The target in this talk is the Arm DNA-binding domain-containing protein from *Escherichia coli*; the chain used may be just one domain of it.

Target sequence: MTFTITQDRQLASLTVTKEEKEILFAVKSKAGGGLFIRVRYGSDNKSWIYRYRIAQKPAKLTLGSYPAMGLAQARKAHADAIELGKVRTSS

Starting nanobody, with residues numbered sequentially along the chain: QVQLQESGGGLVQSGGSLRLSCAASRNLDNFLKMGWYRQAPGNQRELVASITSYDQITYVDSVKGRFTISRDIAENTVYLQMNSLNPEDTAVYYCKGNGLEDDGVEDYWGKGTQVTVSS

Every structure and every binding result you'll hear about was computed by a model; none was measured in a lab.

## Round 1: D29S + D103Y

Relative to the starting design, D29S + D103Y was predicted to make the interaction with the target weaker, so the start remained the best design so far. Asp29, in the binder's CDR1, had sat against the target's Phe3. Asp103, in CDR3, had only grazed the target's Arg9. The model could not place either replacement with confidence. Both mutations removed a negative charge, which may have mattered, but this pair can't tell us which one did the harm.

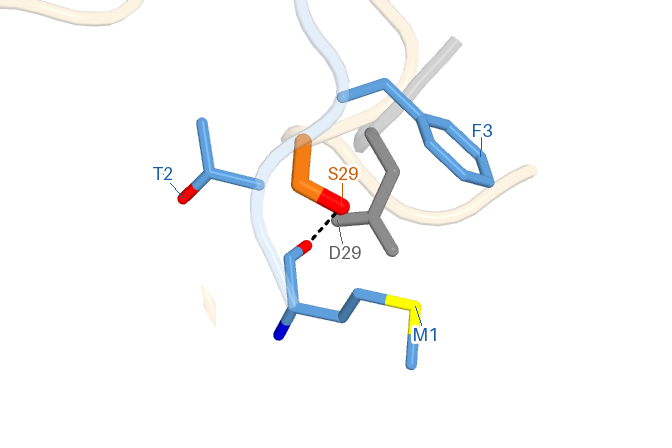
Close-up of D29S, with the old side chain in gray, the new one in orange, and the target's Met1, Thr2 and Phe3 in blue. The close-ups each come from a single predicted structure, whose polar contacts are dashed; the description keeps to bonds found in a majority of the models.

## Round 2: D29S

For D29S alone, the predicted binding outlook was negative, and the starting design stayed in front. So this mutation was enough to cost predicted binding without any change at 103. The CDR1 aspartate's contact with the target's Phe3 was again replaced by a serine of uncertain position. Serine is smaller and uncharged. The lost charge is a possible reason, though a tentative one, since the contacts show no charged partner for Asp29.

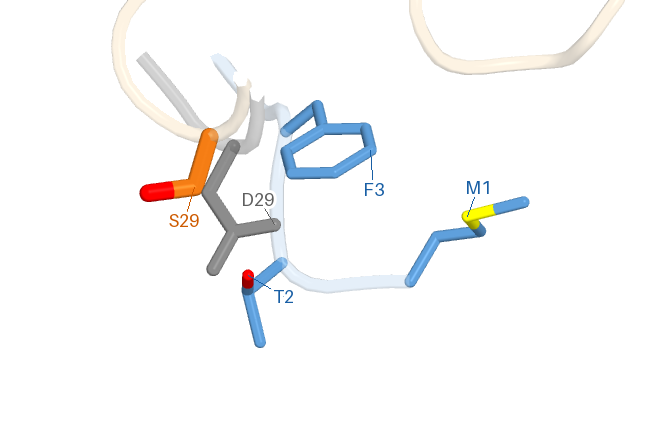
Close-up of D29S on its own, beside the target's Met1, Thr2 and Phe3.

## Round 3: T52L + Y54F

Regarding the target, the T52L + Y54F variant was predicted to be a worse binder than the best design so far, which was still the start. Both positions are in CDR2. Thr52 had rested against the target's Ile23, while Tyr54 had covered Thr2, Ala26 and Phe36. Neither new side chain settled into a confident position. Leucine and phenylalanine are both nonpolar and should tolerate greasy neighbors, so the contacts don't explain the loss, and the two mutations can't be separated.

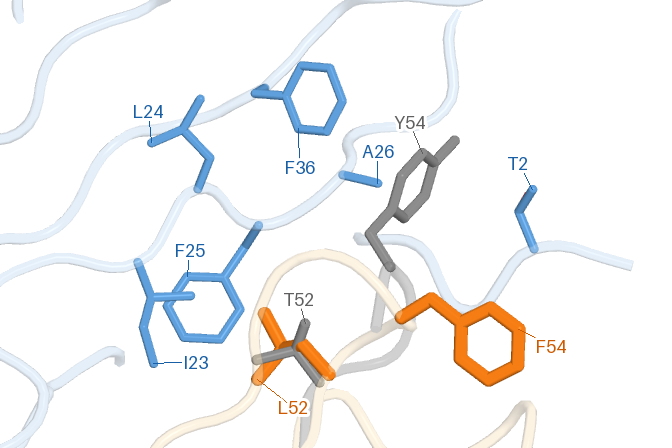
Close-up of Y54F and T52L, laid onto the earlier design's pose, with the target's Thr2, Ile23, Leu24, Phe25, Ala26 and Phe36.

## Round 4: K33Y

Relative to the best design so far, K33Y was predicted to make the interaction much weaker, and the start was kept. Lys33, in CDR1, had formed a salt bridge with the target's Glu20 and lain against it. The tyrosine had no dependable placement. The likely reason is charge: lysine is positive and glutamate negative, and tyrosine can't replace that attraction.

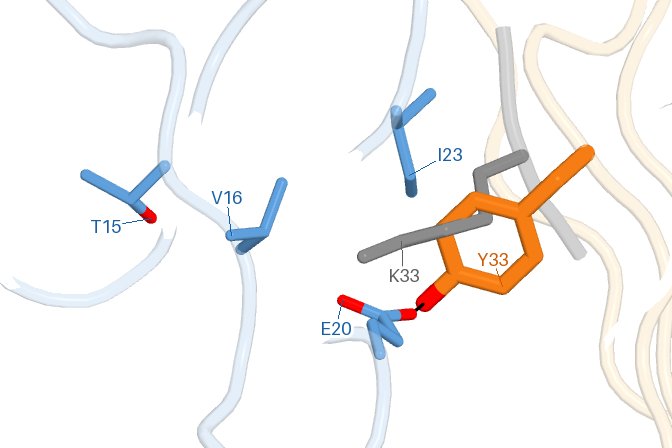
Close-up of K33Y, with the target's Thr15, Val16, Glu20 and Ile23.

## Round 5: K33Y + Y54I

The predicted binding outlook for K33Y + Y54I was strongly negative, so the starting design held its place. Once more the CDR1 lysine's salt bridge to the target's Glu20 was gone. In CDR2, Tyr54 gave up its contacts with the target's Thr2, Ala26 and Phe36 for an isoleucine the model couldn't position firmly. Round 4 showed that K33Y was enough for a large predicted loss by itself. Isoleucine also lacks an aromatic ring, but whether that added to the damage remains open.

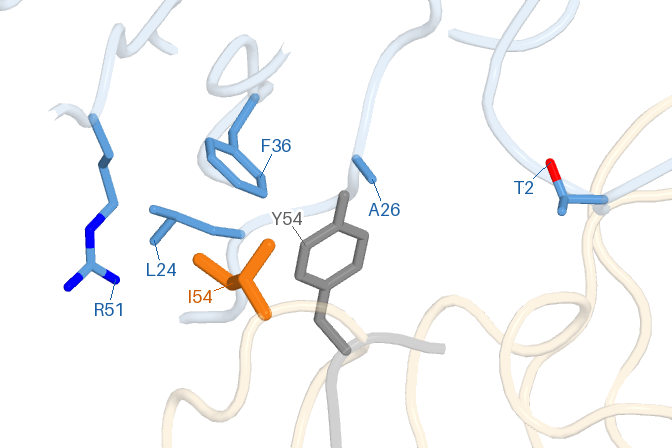
Close-up of Y54I, with the target's Thr2, Leu24, Ala26, Phe36 and Arg51.

## Round 6: D103F

Regarding the target, the D103F variant was predicted to be a far worse binder than the best design so far, and the start carried on. Asp103, in CDR3, had made only slight contact with the target's Arg9, and the new phenylalanine was not confidently placed. So little contact was there to lose that the interface doesn't account for so large a drop.

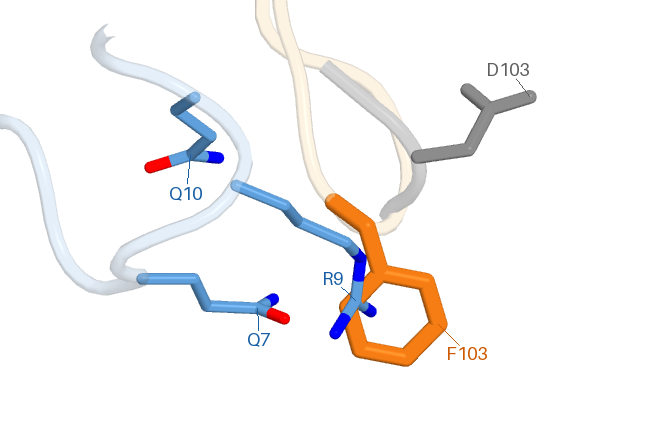
Close-up of D103F, laid onto the earlier design's pose, with the target's Gln7, Arg9 and Gln10.

## Round 7: D102L

Relative to the best design so far, D102L was predicted to make the interaction weaker, leaving the start in place. Asp102 is the CDR3 neighbor of the last position, and its backbone had hydrogen-bonded to the target's Arg9. With leucine there, no reliable contact remained. A side-chain swap doesn't delete the backbone, so the effect was probably indirect; leucine's greater bulk may have disturbed the loop.

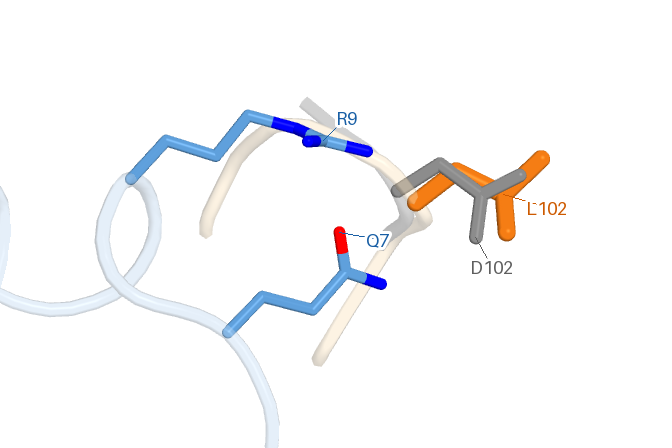
Close-up of D102L, laid onto the earlier design's pose, with the target's Gln7 and Arg9.

## Round 8: L28M + D29I

The predicted binding outlook for L28M + D29I was negative, and the start was retained. Leu28 and Asp29, side by side in CDR1, had both touched the target's Phe3. Neither methionine nor isoleucine found a confident position there. L28M kept a greasy side chain, whereas D29I removed the aspartate's charge, as D29S had. That makes position 29 a reasonable suspect, but this pair doesn't prove it.

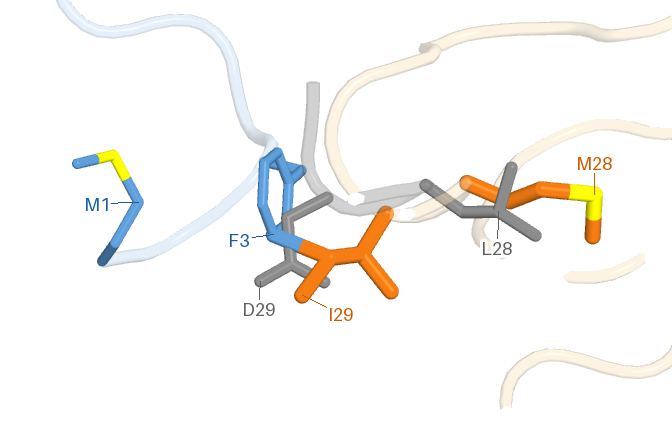
Close-up of D29I and L28M, with the target's Met1 and Phe3.

## Round 9: T58Y

Regarding the target, the T58Y variant was predicted to be a worse binder than the best design so far, so the start went forward again. Thr58, in CDR2, had nestled against the target's Glu20, and the tyrosine's placement was uncertain. Tyrosine is much larger than threonine, and there may simply have been too little room for it.

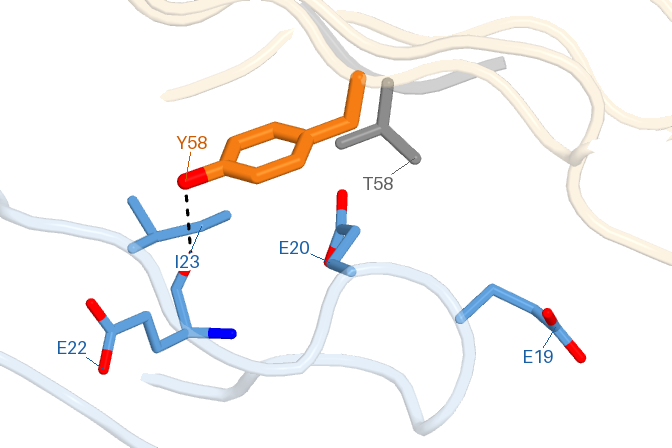
Close-up of T58Y, with the target's Glu19, Glu20, Glu22 and Ile23.

## Round 10: D102E

Relative to the best design so far, D102E was predicted to make the interaction much weaker, and the start stayed. The CDR3 aspartate's backbone hydrogen bond to the target's Arg9 was no longer confidently seen. Glutamate keeps the negative charge, so losing charge can't be the general problem at 102. Like leucine, it is larger than aspartate, which points, tentatively, to size.

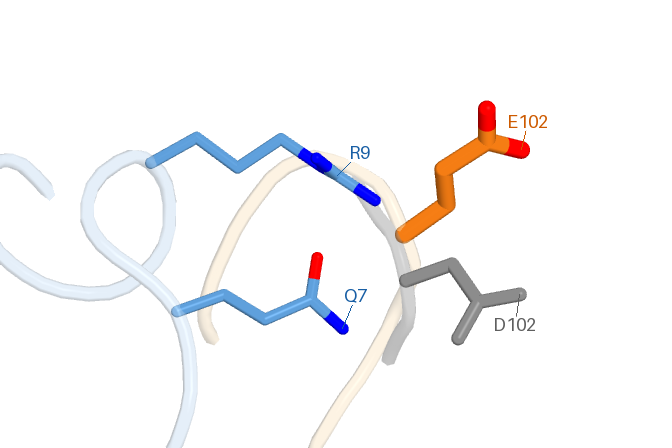
Close-up of D102E, laid onto the earlier design's pose, with the target's Gln7 and Arg9.

## Round 11: S50T

For S50T, the predicted binding outlook was negative, and the best design so far was still the start. Ser50, in CDR2, had hydrogen-bonded to the target's Glu20; the threonine wasn't placed well enough to say the same. Threonine also carries a hydroxyl, so the chemistry for that bond was still available. Its slightly greater bulk may have been the trouble.

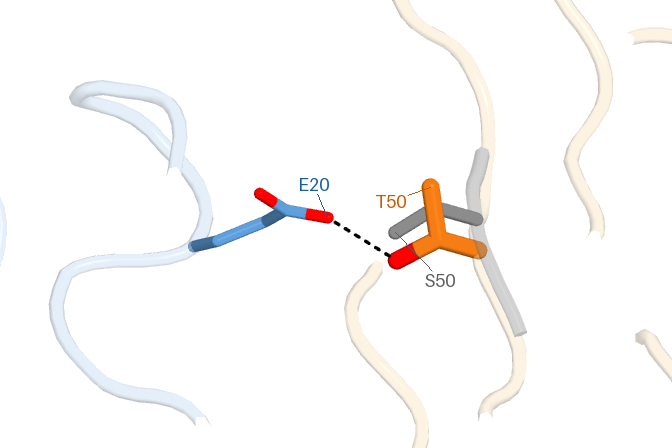
Close-up of S50T, with the target's Glu20.

## Round 12: S53G

Regarding the target, the S53G variant was predicted to be a better binder than the best design so far, and it took over that position. Ser53, in CDR2, had used its side chain to hydrogen-bond to the backbone of the target's Phe3, and had also leaned on that residue. Glycine has no side chain to do either, and only a light touch remained. The listed contacts got poorer while the prediction improved, so they don't explain the gain.

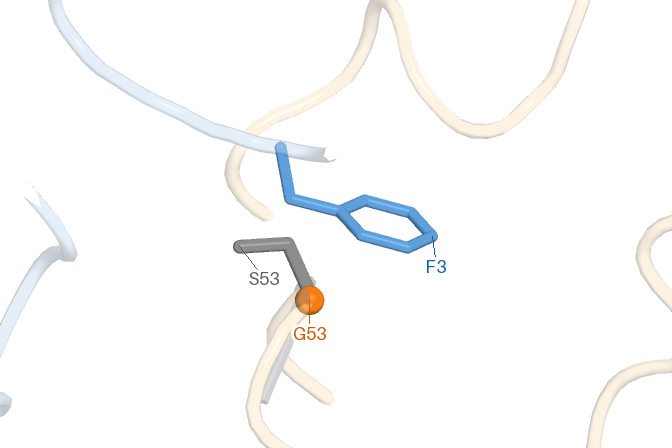
Close-up of S53G, with the target's Phe3.

## Round 13: N98L + D103F

Relative to the best design so far, now the one carrying S53G, N98L + D103F was predicted to make the interaction much stronger, and both mutations were carried forward. Both are in CDR3. Asn98 had made no steady contact with the target, whereas Leu98 sat against its Phe25. Phe103, like the aspartate before it, only skimmed Arg9. Elsewhere, the binder's Val105 gained contact with the target's Leu14. A greasy leucine suits a greasy phenylalanine, a likely source of the gain, though this pair alone can't assign the credit.

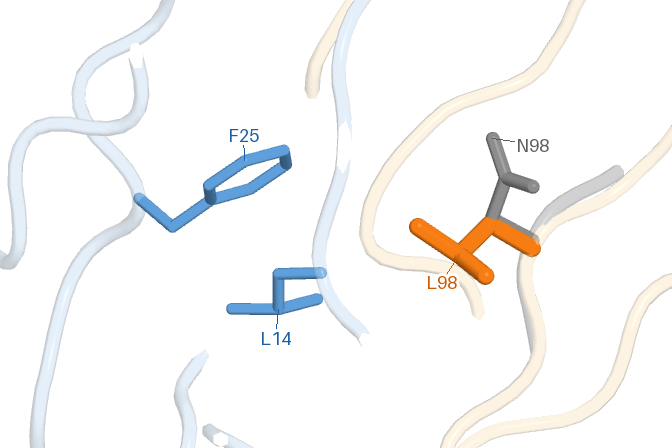
Close-up of N98L, with the target's Leu14 and Phe25.

## Round 14: D29I + S50K

The predicted binding outlook for D29I + S50K was strongly negative, so the round 13 design was kept. In that design, Asp29 in CDR1 touched the target's Thr2 and Phe3 and shared a backbone-to-backbone hydrogen bond with Phe3. Ser50 in CDR2 still hydrogen-bonded to Glu20. Neither replacement was confidently placed. Lysine's positive charge might have been expected to suit Glu20, but it is far bulkier than serine, which may have outweighed that. The two effects can't be separated.

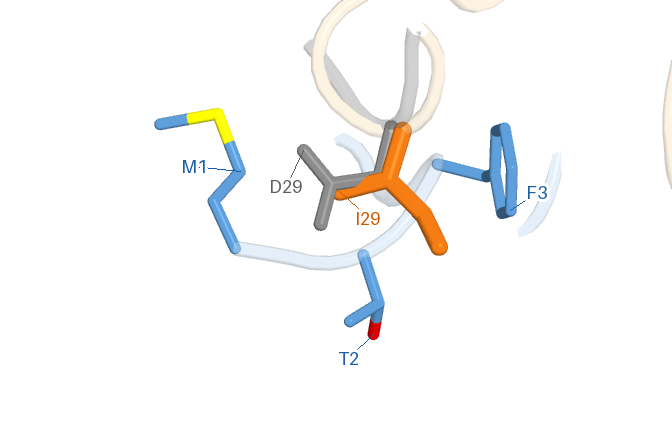
Close-up of D29I, laid onto the earlier design's pose, with the target's Met1, Thr2 and Phe3.

## Round 15: D29R + T58S

Regarding the target, the D29R + T58S variant was predicted to be a far worse binder than the best design so far, which remained the one from round 13. Asp29's contacts with the target's Thr2 and Phe3 were no longer reliable, nor were those of CDR2's Thr58 with Glu19 and Glu20. Arginine reverses the charge at 29, and serine is a little smaller than threonine at 58. The first is the more drastic change, but the blame stays shared.

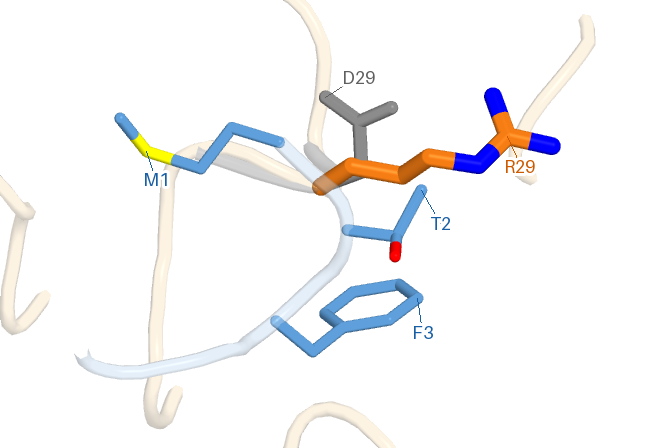
Close-up of D29R, laid onto the earlier design's pose, with the target's Met1, Thr2 and Phe3.

## Round 16: F103D

Relative to the best design so far, F103D was predicted to make the interaction neither stronger nor weaker, and the round 13 design was kept. This put the original aspartate back in CDR3 while leaving Leu98 alone. Either residue only brushed the target's Arg9, which fits the flat result. It also suggests that N98L supplied most of round 13's predicted gain.

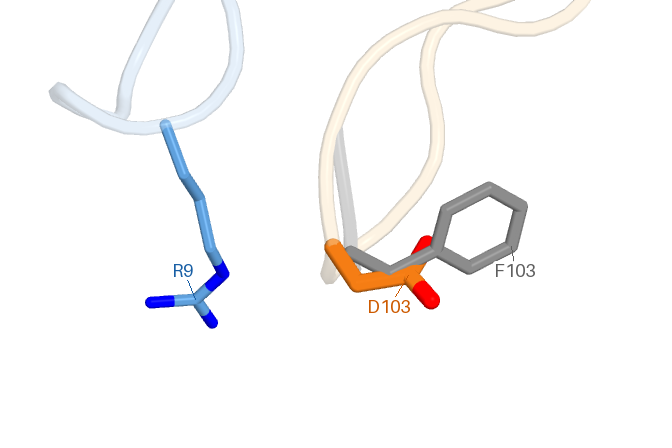
Close-up of F103D, with the target's Arg9.

## The final design

The overall best was the round 13 design, carrying S53G + N98L + D103F and predicted to bind far better than the start. The model was moderately confident in its interface.

Final sequence: QVQLQESGGGLVQSGGSLRLSCAASRNLDNFLKMGWYRQAPGNQRELVASITGYDQITYVDSVKGRFTISRDIAENTVYLQMNSLNPEDTAVYYCKGLGLEDFGVEDYWGKGTQVTVSS

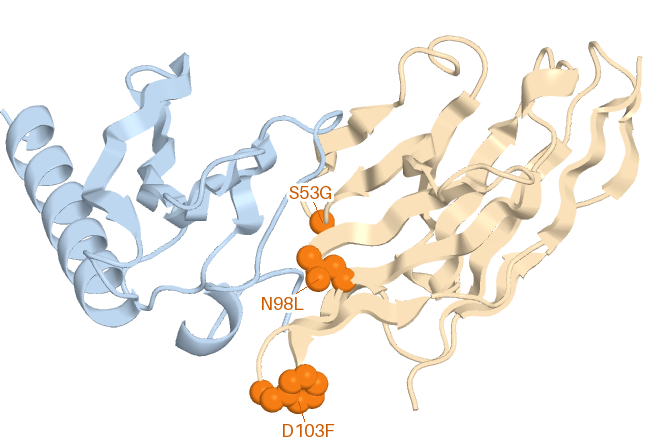
The whole final complex, with the target in pale blue, the binder in pale orange, and the side chains that differ from the start as orange spheres.

## What this target wants from a binder

The predictions favor a positive side chain at binder position 33, facing the target's Glu20: both variants that lost Lys33 fell far behind. Nearby, they favor small, polar Ser50 and mid-sized Thr58. S50T and T58Y each lost ground alone, while S50K and T58S were tried only alongside changes at 29.

At position 29 they favor aspartate, beside the target's Thr2 and Phe3. Serine failed to match it alone, and isoleucine and arginine did so in pairs. At 102 they favor aspartate again, since neither leucine nor glutamate kept pace.

At 98 they favor a greasy side chain against the target's Phe25, the best-supported gain here. Glycine at 53 was also favored, for reasons the contacts don't show. Position 103 depends on its surroundings: phenylalanine was costly in the starting design, yet equal to aspartate once Gly53 and Leu98 were present.

Tyr54 and Thr52 cover greasy parts of the target and are best left alone, though neither was tested singly. Above all, the predictions advise against giving up Lys33's charge or adding bulk at 50, 58 or 102.